# Nanobody Substitutions at the TonB Interface

The target was the energy transducer TonB from Erythrobacteraceae.

Target sequence: MPLEQAQWARRIIENYPSRALRQEQEGRVQFTVTVGTNGRVNACRITKSSGFPILDDAACRGMERYARFEPALDRSGNPVEGSWSTAVVYAIN

Starting nanobody, numbered sequentially: QVQLVEYGGGSVQAGGYLRLSCVASGSISSIIAMGWYRQAPGKERELVASIVLGRLEFYADSVKGRFTISRDNAKNTVYLQMNSLKPEDTAVYYCAAALDPSVPYTYWGQGTQVTVSS

Structure prediction before any mutation:
């Protein structure tokens, strides 16, 4: 489960790469993250590109840097690795 | 305060589709995140999908590639498009909303039944 999603989600959403913003590149990046036993993202894989590699990279780097999750638990309550499917929409308002 | 009402539940055959909607009313300008949870009989309530600030989407592994969450700010409505439905998706689906990033989902709808027959 993502912990306190809005606190770190804003940092990811606002980290719009400046070159992409200047060139008016917009898109939805779909990706899967692997969440380690410490609640941090330790792997990120694009599952559907936005069409712009700079946005795809920004999404994955943002998740690795800022995202915090409650780790998955096994039947004994011990933290285990887990995964989440996620998407980020980059749009110019 | 915020009130949430779910619509769109029903019965479908496996492989079918449904779209749930959740209409928010009240002090809705403060909503920072909305999500869908589900609870099957005898099981704990589980997160299905959430959307934060209208831009960041999360999906449970069990629904990835099949379900899509979206938000229509003009209608104060969040949707759950459910495709390729399976019998294990049978549950009561609840809409939830959060107003404060440090507090988990505080507001909940009454739920809508989804039944998928094989």
């Amino acid at each position: 489960m993502p912990l306190e999603q809005a606190q770190w989600a804003r940092r990811i959403i606002e980290n719009y790469p400046s070159r992409a913003l200047r060139q008016e590149q917009e898109g939805r990046v779909q990706f899967t993250v692997t969440v380690g036993t410490n609640g941090r993202v330790n792997a990120c894989r694009i599952t559907k590109s936005s069409g712009f590699p700079i946005l795809d990279d920004a999404a994955c780097r943002g998740m690795e840097r800022y995202a915090r999750f409650e780790p998955a638990l096994d039947r004994s309550g011990n933290p285990v690795e887990g995964s989440w499917s996620t998407a980020v929409v980059y749009a110019i308002n | 305060q915020v009130q949430l009402v779910e619509y769109g539940g029903g019965s479908v055959q496996a492989g079918g589709y449904l779209r749930l909607s959740c209409v928010a009313s009240g002090s809705i300008s403060s909503i920072i995140a909305m999500g869908w949870y589900r609870q099957a009989p005898g099981k704990e309530r589980e997160l299905v999908a959430s959307i934060v600030l209208g831009r960041l989407e999360f999906y449970a592994d069990s629904v990835k590639g099949r379900f899509t969450i979206s938000r229509d700010n003009a209608k104060n409505t969040v949707y759950l498009q459910m495709n390729s439905l399976k019998p294990e998706d049978t549950a009561v689906y609840y809409c939830a909303a959060a107003l404060d990033p440090s507090v988990p989902y505080t507001y909940w709808g009454q739920g809508t039944q989804v039944t998928v027959s094989s």

Every structure and binding outcome here is a computational prediction, and none comes from an assay.

## CDR2 against the helix and strand

We began with R55N and E57Y in CDR2. Arg55 and Glu57 made backbone hydrogen bonds to the target's Val89 and Ala87, and Glu57 formed a salt bridge with its Arg28. With these substitutions, the binder was predicted to hold the target far less firmly. No reliable pose emerged, perhaps because the charge pair was gone.

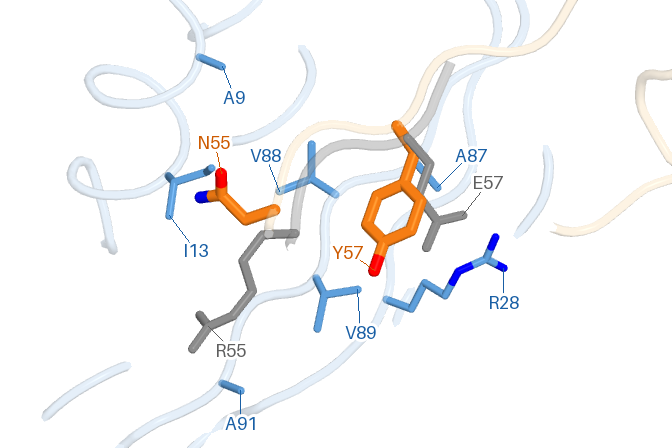
R55N and E57Y overlaid on the earlier pose near target Arg28, Ala87 and Val89, with old side chains gray, new ones orange and target residues blue. The close-ups each come from a single predicted structure, whose polar contacts are dashed; a bond that most other predictions lack is treated as absent in the text.

Next came L56I and P101L. Leu56 touched the target's Trp8, Ala9 and Val88, and Pro101, in CDR3, its Ala6 and Gln7. By the model's reckoning, this variant bound about as well as the current lead, so we kept the starting design. Ile56 traded target Trp8 for Ile12 and Ile13, apparently an even hydrophobic exchange, while Leu101 retained only Ala6.

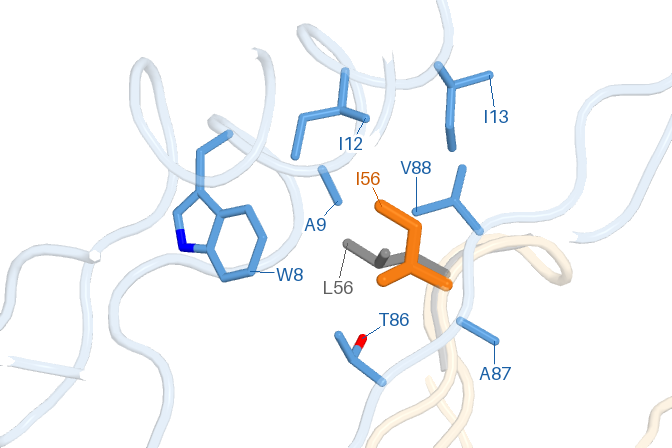
L56I beside target Trp8, Ala9, Ile12, Ile13 and Val88.

Then we had V52E and Y105F. Val52 rested on Gln5, Ala6 and Ala9 of the target's helix, and Tyr105 grazed that same Gln5. Binding was likely to be much poorer, and the complex could not be modelled with confidence. Burying a carboxylate against alanines would plausibly be costly.

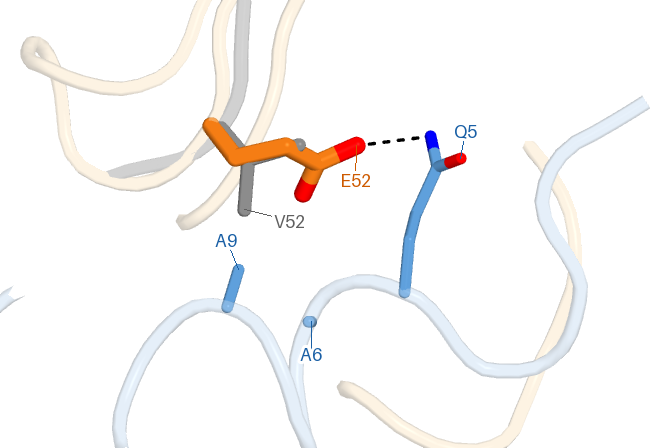
V52E beside target Gln5, Ala6 and Ala9.

L56P and F58R altered Leu56 again, along with Phe58, which lay against the target's Pro2, Gln5, Trp8, Phe69 and Thr86. The pair was predicted to be highly detrimental, leaving no dependable pose. Proline may have distorted the binder's strand, or arginine may have suited the aromatic surroundings poorly.

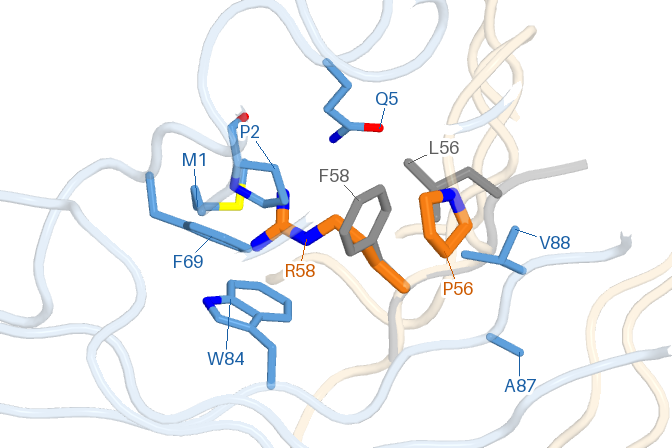
L56P and F58R overlaid on the earlier pose near target Phe69, Trp84 and Val88.

R55Y came with S102L. Besides its backbone bond, Arg55 touched the target's Ile13 and hydrogen-bonded to its Asn93; Ser102 had no lasting contact. The computed outcome was a large loss of binding, with no trustworthy pose. A rigid ring may fit badly where a flexible chain had been.

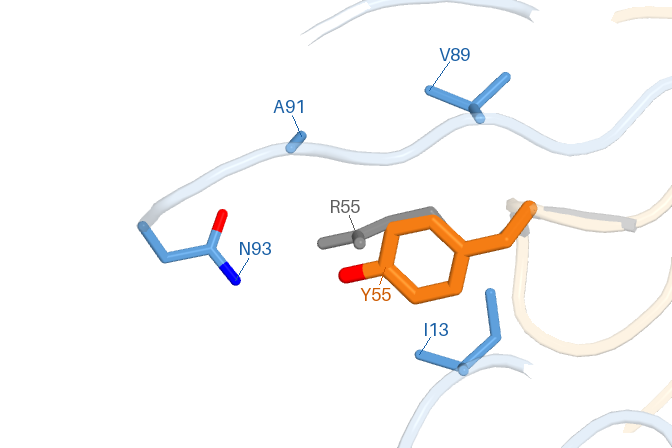
R55Y beside target Ile13, Val89 and Asn93.

## The target's N-terminus and the neighbouring CDR2 contacts

A98V and V103P changed CDR3 residues that had no regular contact with the target. The prediction: better, and this became the current lead. Val98 and the framework's Tyr37 now met the target's Leu3, and the binder's Ser50 hydrogen-bonded to the backbone of target Met1. A small hydrophobic patch probably secured the target's N-terminus, though Pro103, still out of contact, may have helped shape the loop.

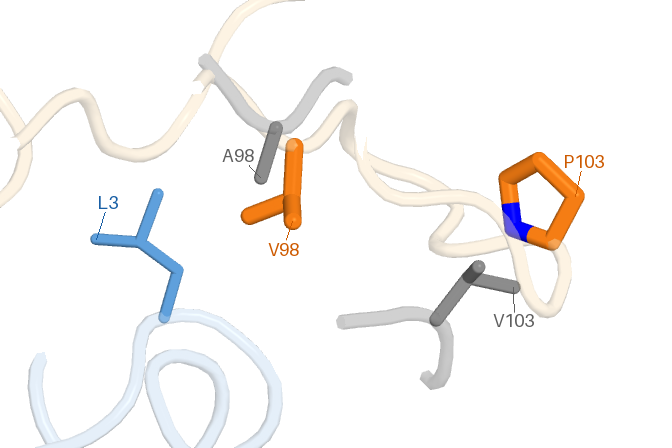
A98V and V103P, with target Leu3.

S50Y and Y59L replaced that serine and Tyr59, whose backbone paired with the target's Ser85. The modelled binder held the target far less firmly. It docked differently, with Tyr50 against target Pro53 and Asp56 and Leu59 out of contact. The original arrangement may have had no room for a ring at position 50.

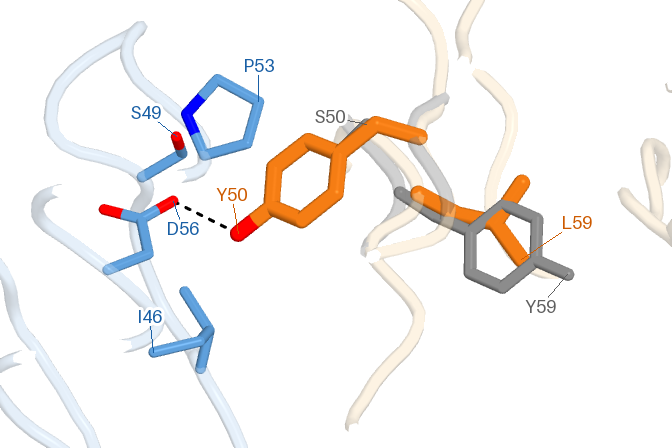
S50Y and Y59L near target Pro53 and Asp56, with the earlier binder overlaid on the variant's pose.

L56Y and Y59Q followed. Leu56 by now touched the target's Ala9, Ile13 and Val88, while Tyr59 still lay along its Ser85. The model judged this a much weaker binder than the current lead and gave no convincing pose. A hydroxyl in that hydrophobic pocket was one possible cause.

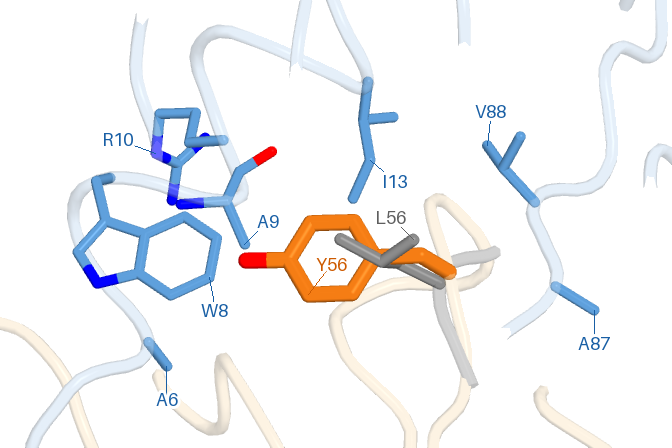
L56Y overlaid on the earlier pose near target Ala9, Ile13 and Val88.

L56F and P104S changed the same leucine and a CDR3 proline with no persistent contact. Binding was likely to be better, so this became the current lead. Phe56 kept the leucine's partners and added the target's Ile12, Phe31, Met63 and Ala87, while Ser104 touched its Met1. Fuller packing between helix and strand seemed the likeliest reason, although the substitutions were not separated.

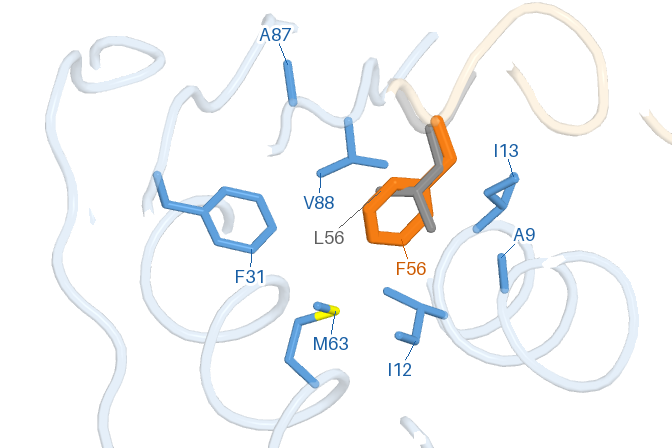
L56F among target Ile12, Ile13, Phe31, Met63 and Val88.

G35N and L53F came next. Gly35, in CDR1, brushed the target's Leu3, and Leu53 lay on its Arg10 and Ile13. Together they were predicted to be strongly detrimental. Phe53 added target Ala6, but Asn35 made no stable contact and the binder's Tyr37 lost target Pro2 and Leu3. The added bulk may have dislodged the N-terminus.

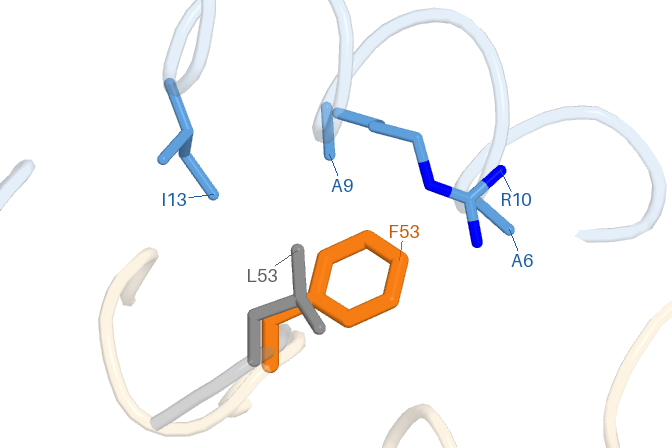
L53F beside target Ala6, Arg10 and Ile13.

We then had F58L and P101R. Phe58 was touching the target's Gln5, Trp8, Ala9 and Thr86, and Pro101 had drifted out of contact. The predicted outcome was a gain in binding, giving a new current lead. Leu58 settled against target Phe69, Trp84 and Thr86. The binder's Phe56 reached target Trp8 while giving up Phe31 and Ala87, and Ser50 hydrogen-bonded to target Gln5. The smaller leucine may have eased this repacking; the contacts revealed no role for Arg101.

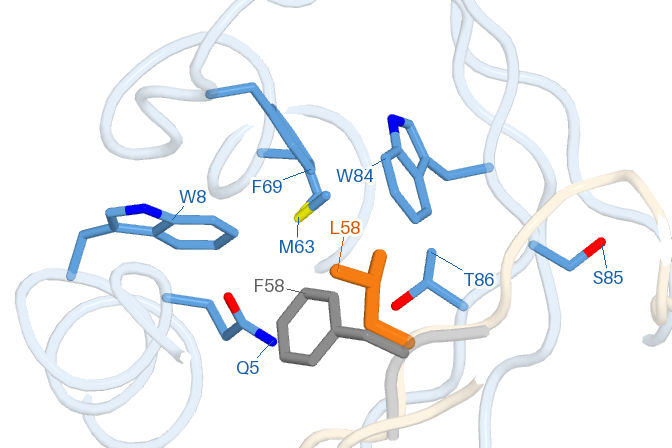
F58L among target Trp8, Phe69, Trp84 and Thr86.

## Polar contacts and the hydrophobic centre

R55Q and D100K altered two charged residues. Arg55 lay against the target's Ile13 and Val89 and bonded to its Ala91 backbone, while Asp100 formed a salt bridge with its Arg10. The prediction: no real difference, so the current lead stayed. Gln55 preserved the packing and the Val89 backbone bond, whereas Lys100 merely grazed target Arg10. Neither original charge appeared essential.

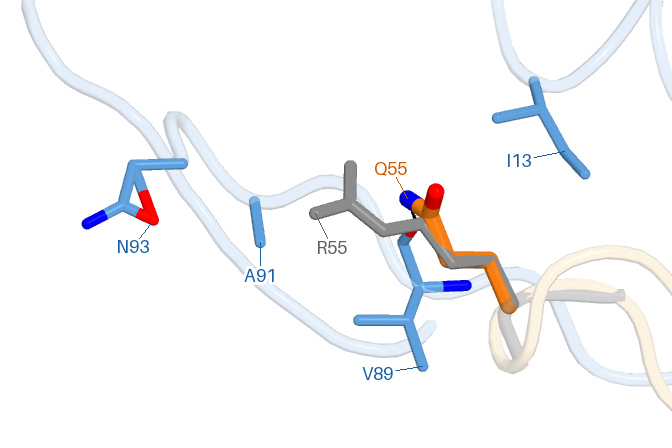
R55Q beside target Ile13, Val89 and Ala91.

A33E came with L58G. Ala33 lightly touched the target's Leu3 and Ala6, and Leu58 occupied the patch around its Trp84. The binder was predicted to hold the target less firmly. Glu33 hydrogen-bonded to target Gln5 and Ala6, but Gly58 only skimmed the strand, and the binder's Tyr37 let go of the N-terminus. The new polar bonds apparently could not repay the lost packing.

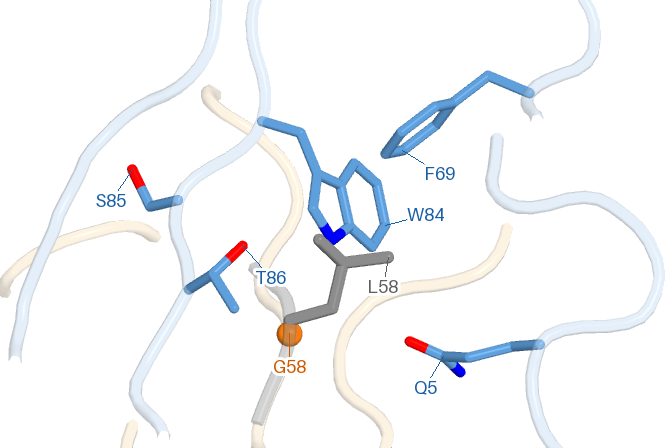
L58G beside target Phe69, Trp84 and Thr86.

Y59T and D100W revisited the residues facing target Ser85 and Arg10. By the model's reckoning, this variant roughly matched the current lead, which we kept. Thr59 maintained the backbone bond without the ring's packing, and Trp100 had only glancing contact with target Arg10. Again, the backbone pairing seemed to matter more than the side chain, and the salt bridge looked dispensable.

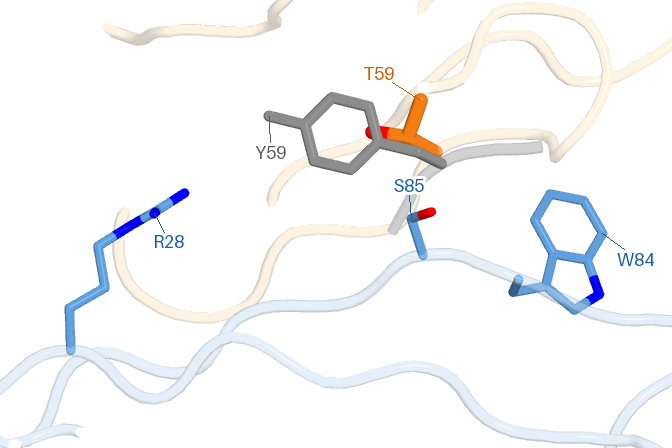
Y59T beside target Trp84 and Ser85.

L53I and F56Y changed the leucine on target Arg10 and Ile13 and the phenylalanine among target Trp8, Ala9, Ile13, Met63 and Val88. Binding was likely to be far poorer, and no credible pose was found. Both variants carrying Tyr56 fared this way, suggesting that the pocket disfavored a hydroxyl, though each had a second substitution.

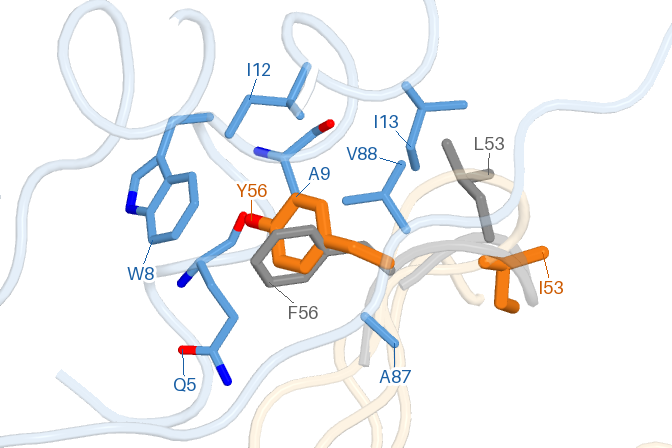
L53I and F56Y overlaid on the earlier pose near target Trp8, Ile13 and Val88.

L53P and E57D altered Leu53 again, along with the glutamate paired to the target's Arg28. They were predicted to be severely detrimental, and the pose was uncertain. Aspartate kept the charge but may have been too short, while proline may have bent CDR2.

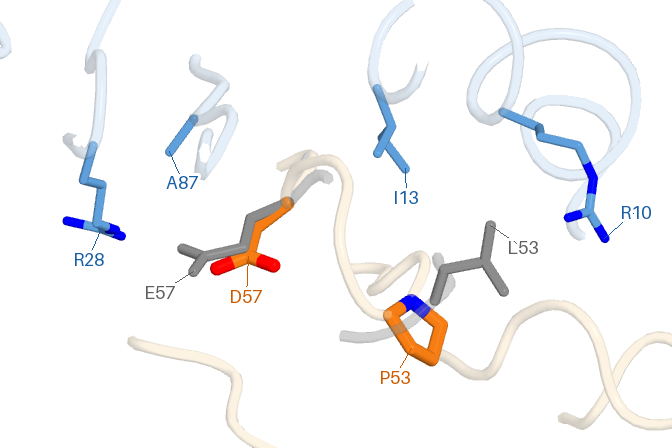
L53P and E57D overlaid on the earlier pose near target Arg10, Ile13 and Arg28.

V52T and V98A changed the valine on target Gln5, Ala6 and Ala9 and the valine on target Leu3. The computed outcome was a large loss of binding, without a reliable pose. Since earlier designs had docked with Ala98, suspicion fell on threonine's hydroxyl against the helix, though losing the Leu3 contact may have contributed.

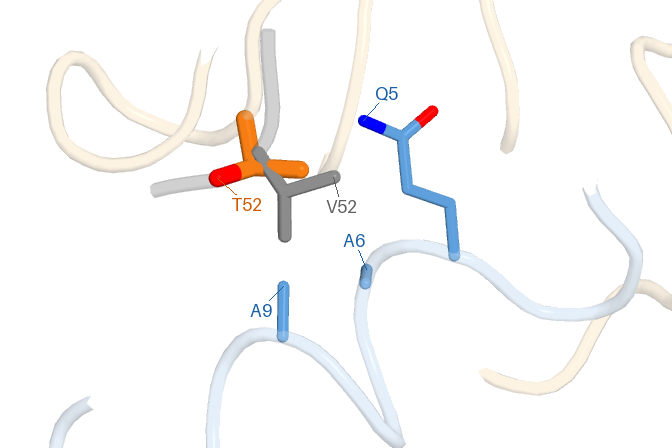
V52T beside target Gln5, Ala6 and Ala9.

## What this target wants

The best design overall carried L56F, F58L, A98V, P101R, V103P and P104S. It was predicted to bind far better than the start, with a confidently modelled interface.

Final sequence: QVQLVEYGGGSVQAGGYLRLSCVASGSISSIIAMGWYRQAPGKERELVASIVLGRFELYADSVKGRFTISRDNAKNTVYLQMNSLKPEDTAVYYCAAVLDRSPSYTYWGQGTQVTVSS

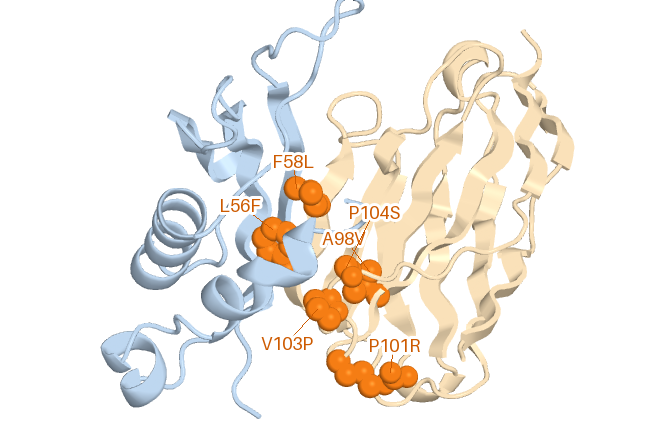
The final complex, with the target pale blue, the binder pale orange and side chains that differ from the start as orange spheres.

The predictions favored a CDR2 whose backbone paired with the target's strand through binder positions 55, 57 and 59, with glutamate at 57 reaching target Arg28. They favored nonpolar side chains alongside: Val52 and Leu53 on the helix, Phe56 between helix and strand, and Leu58 against target Phe69 and Trp84. The binder's Val98 and Tyr37 held the target's N-terminus around Leu3.

There was latitude for glutamine at binder position 55, threonine at 59 and quite different residues at 100. Because every substitution came in a pair, the cautions remain inferences, but the predictions argued against polar groups at 52 and 56, arginine or glycine at 58, proline at 53 or 56, added bulk at 35 or 50, and replacing Leu53 or Glu57.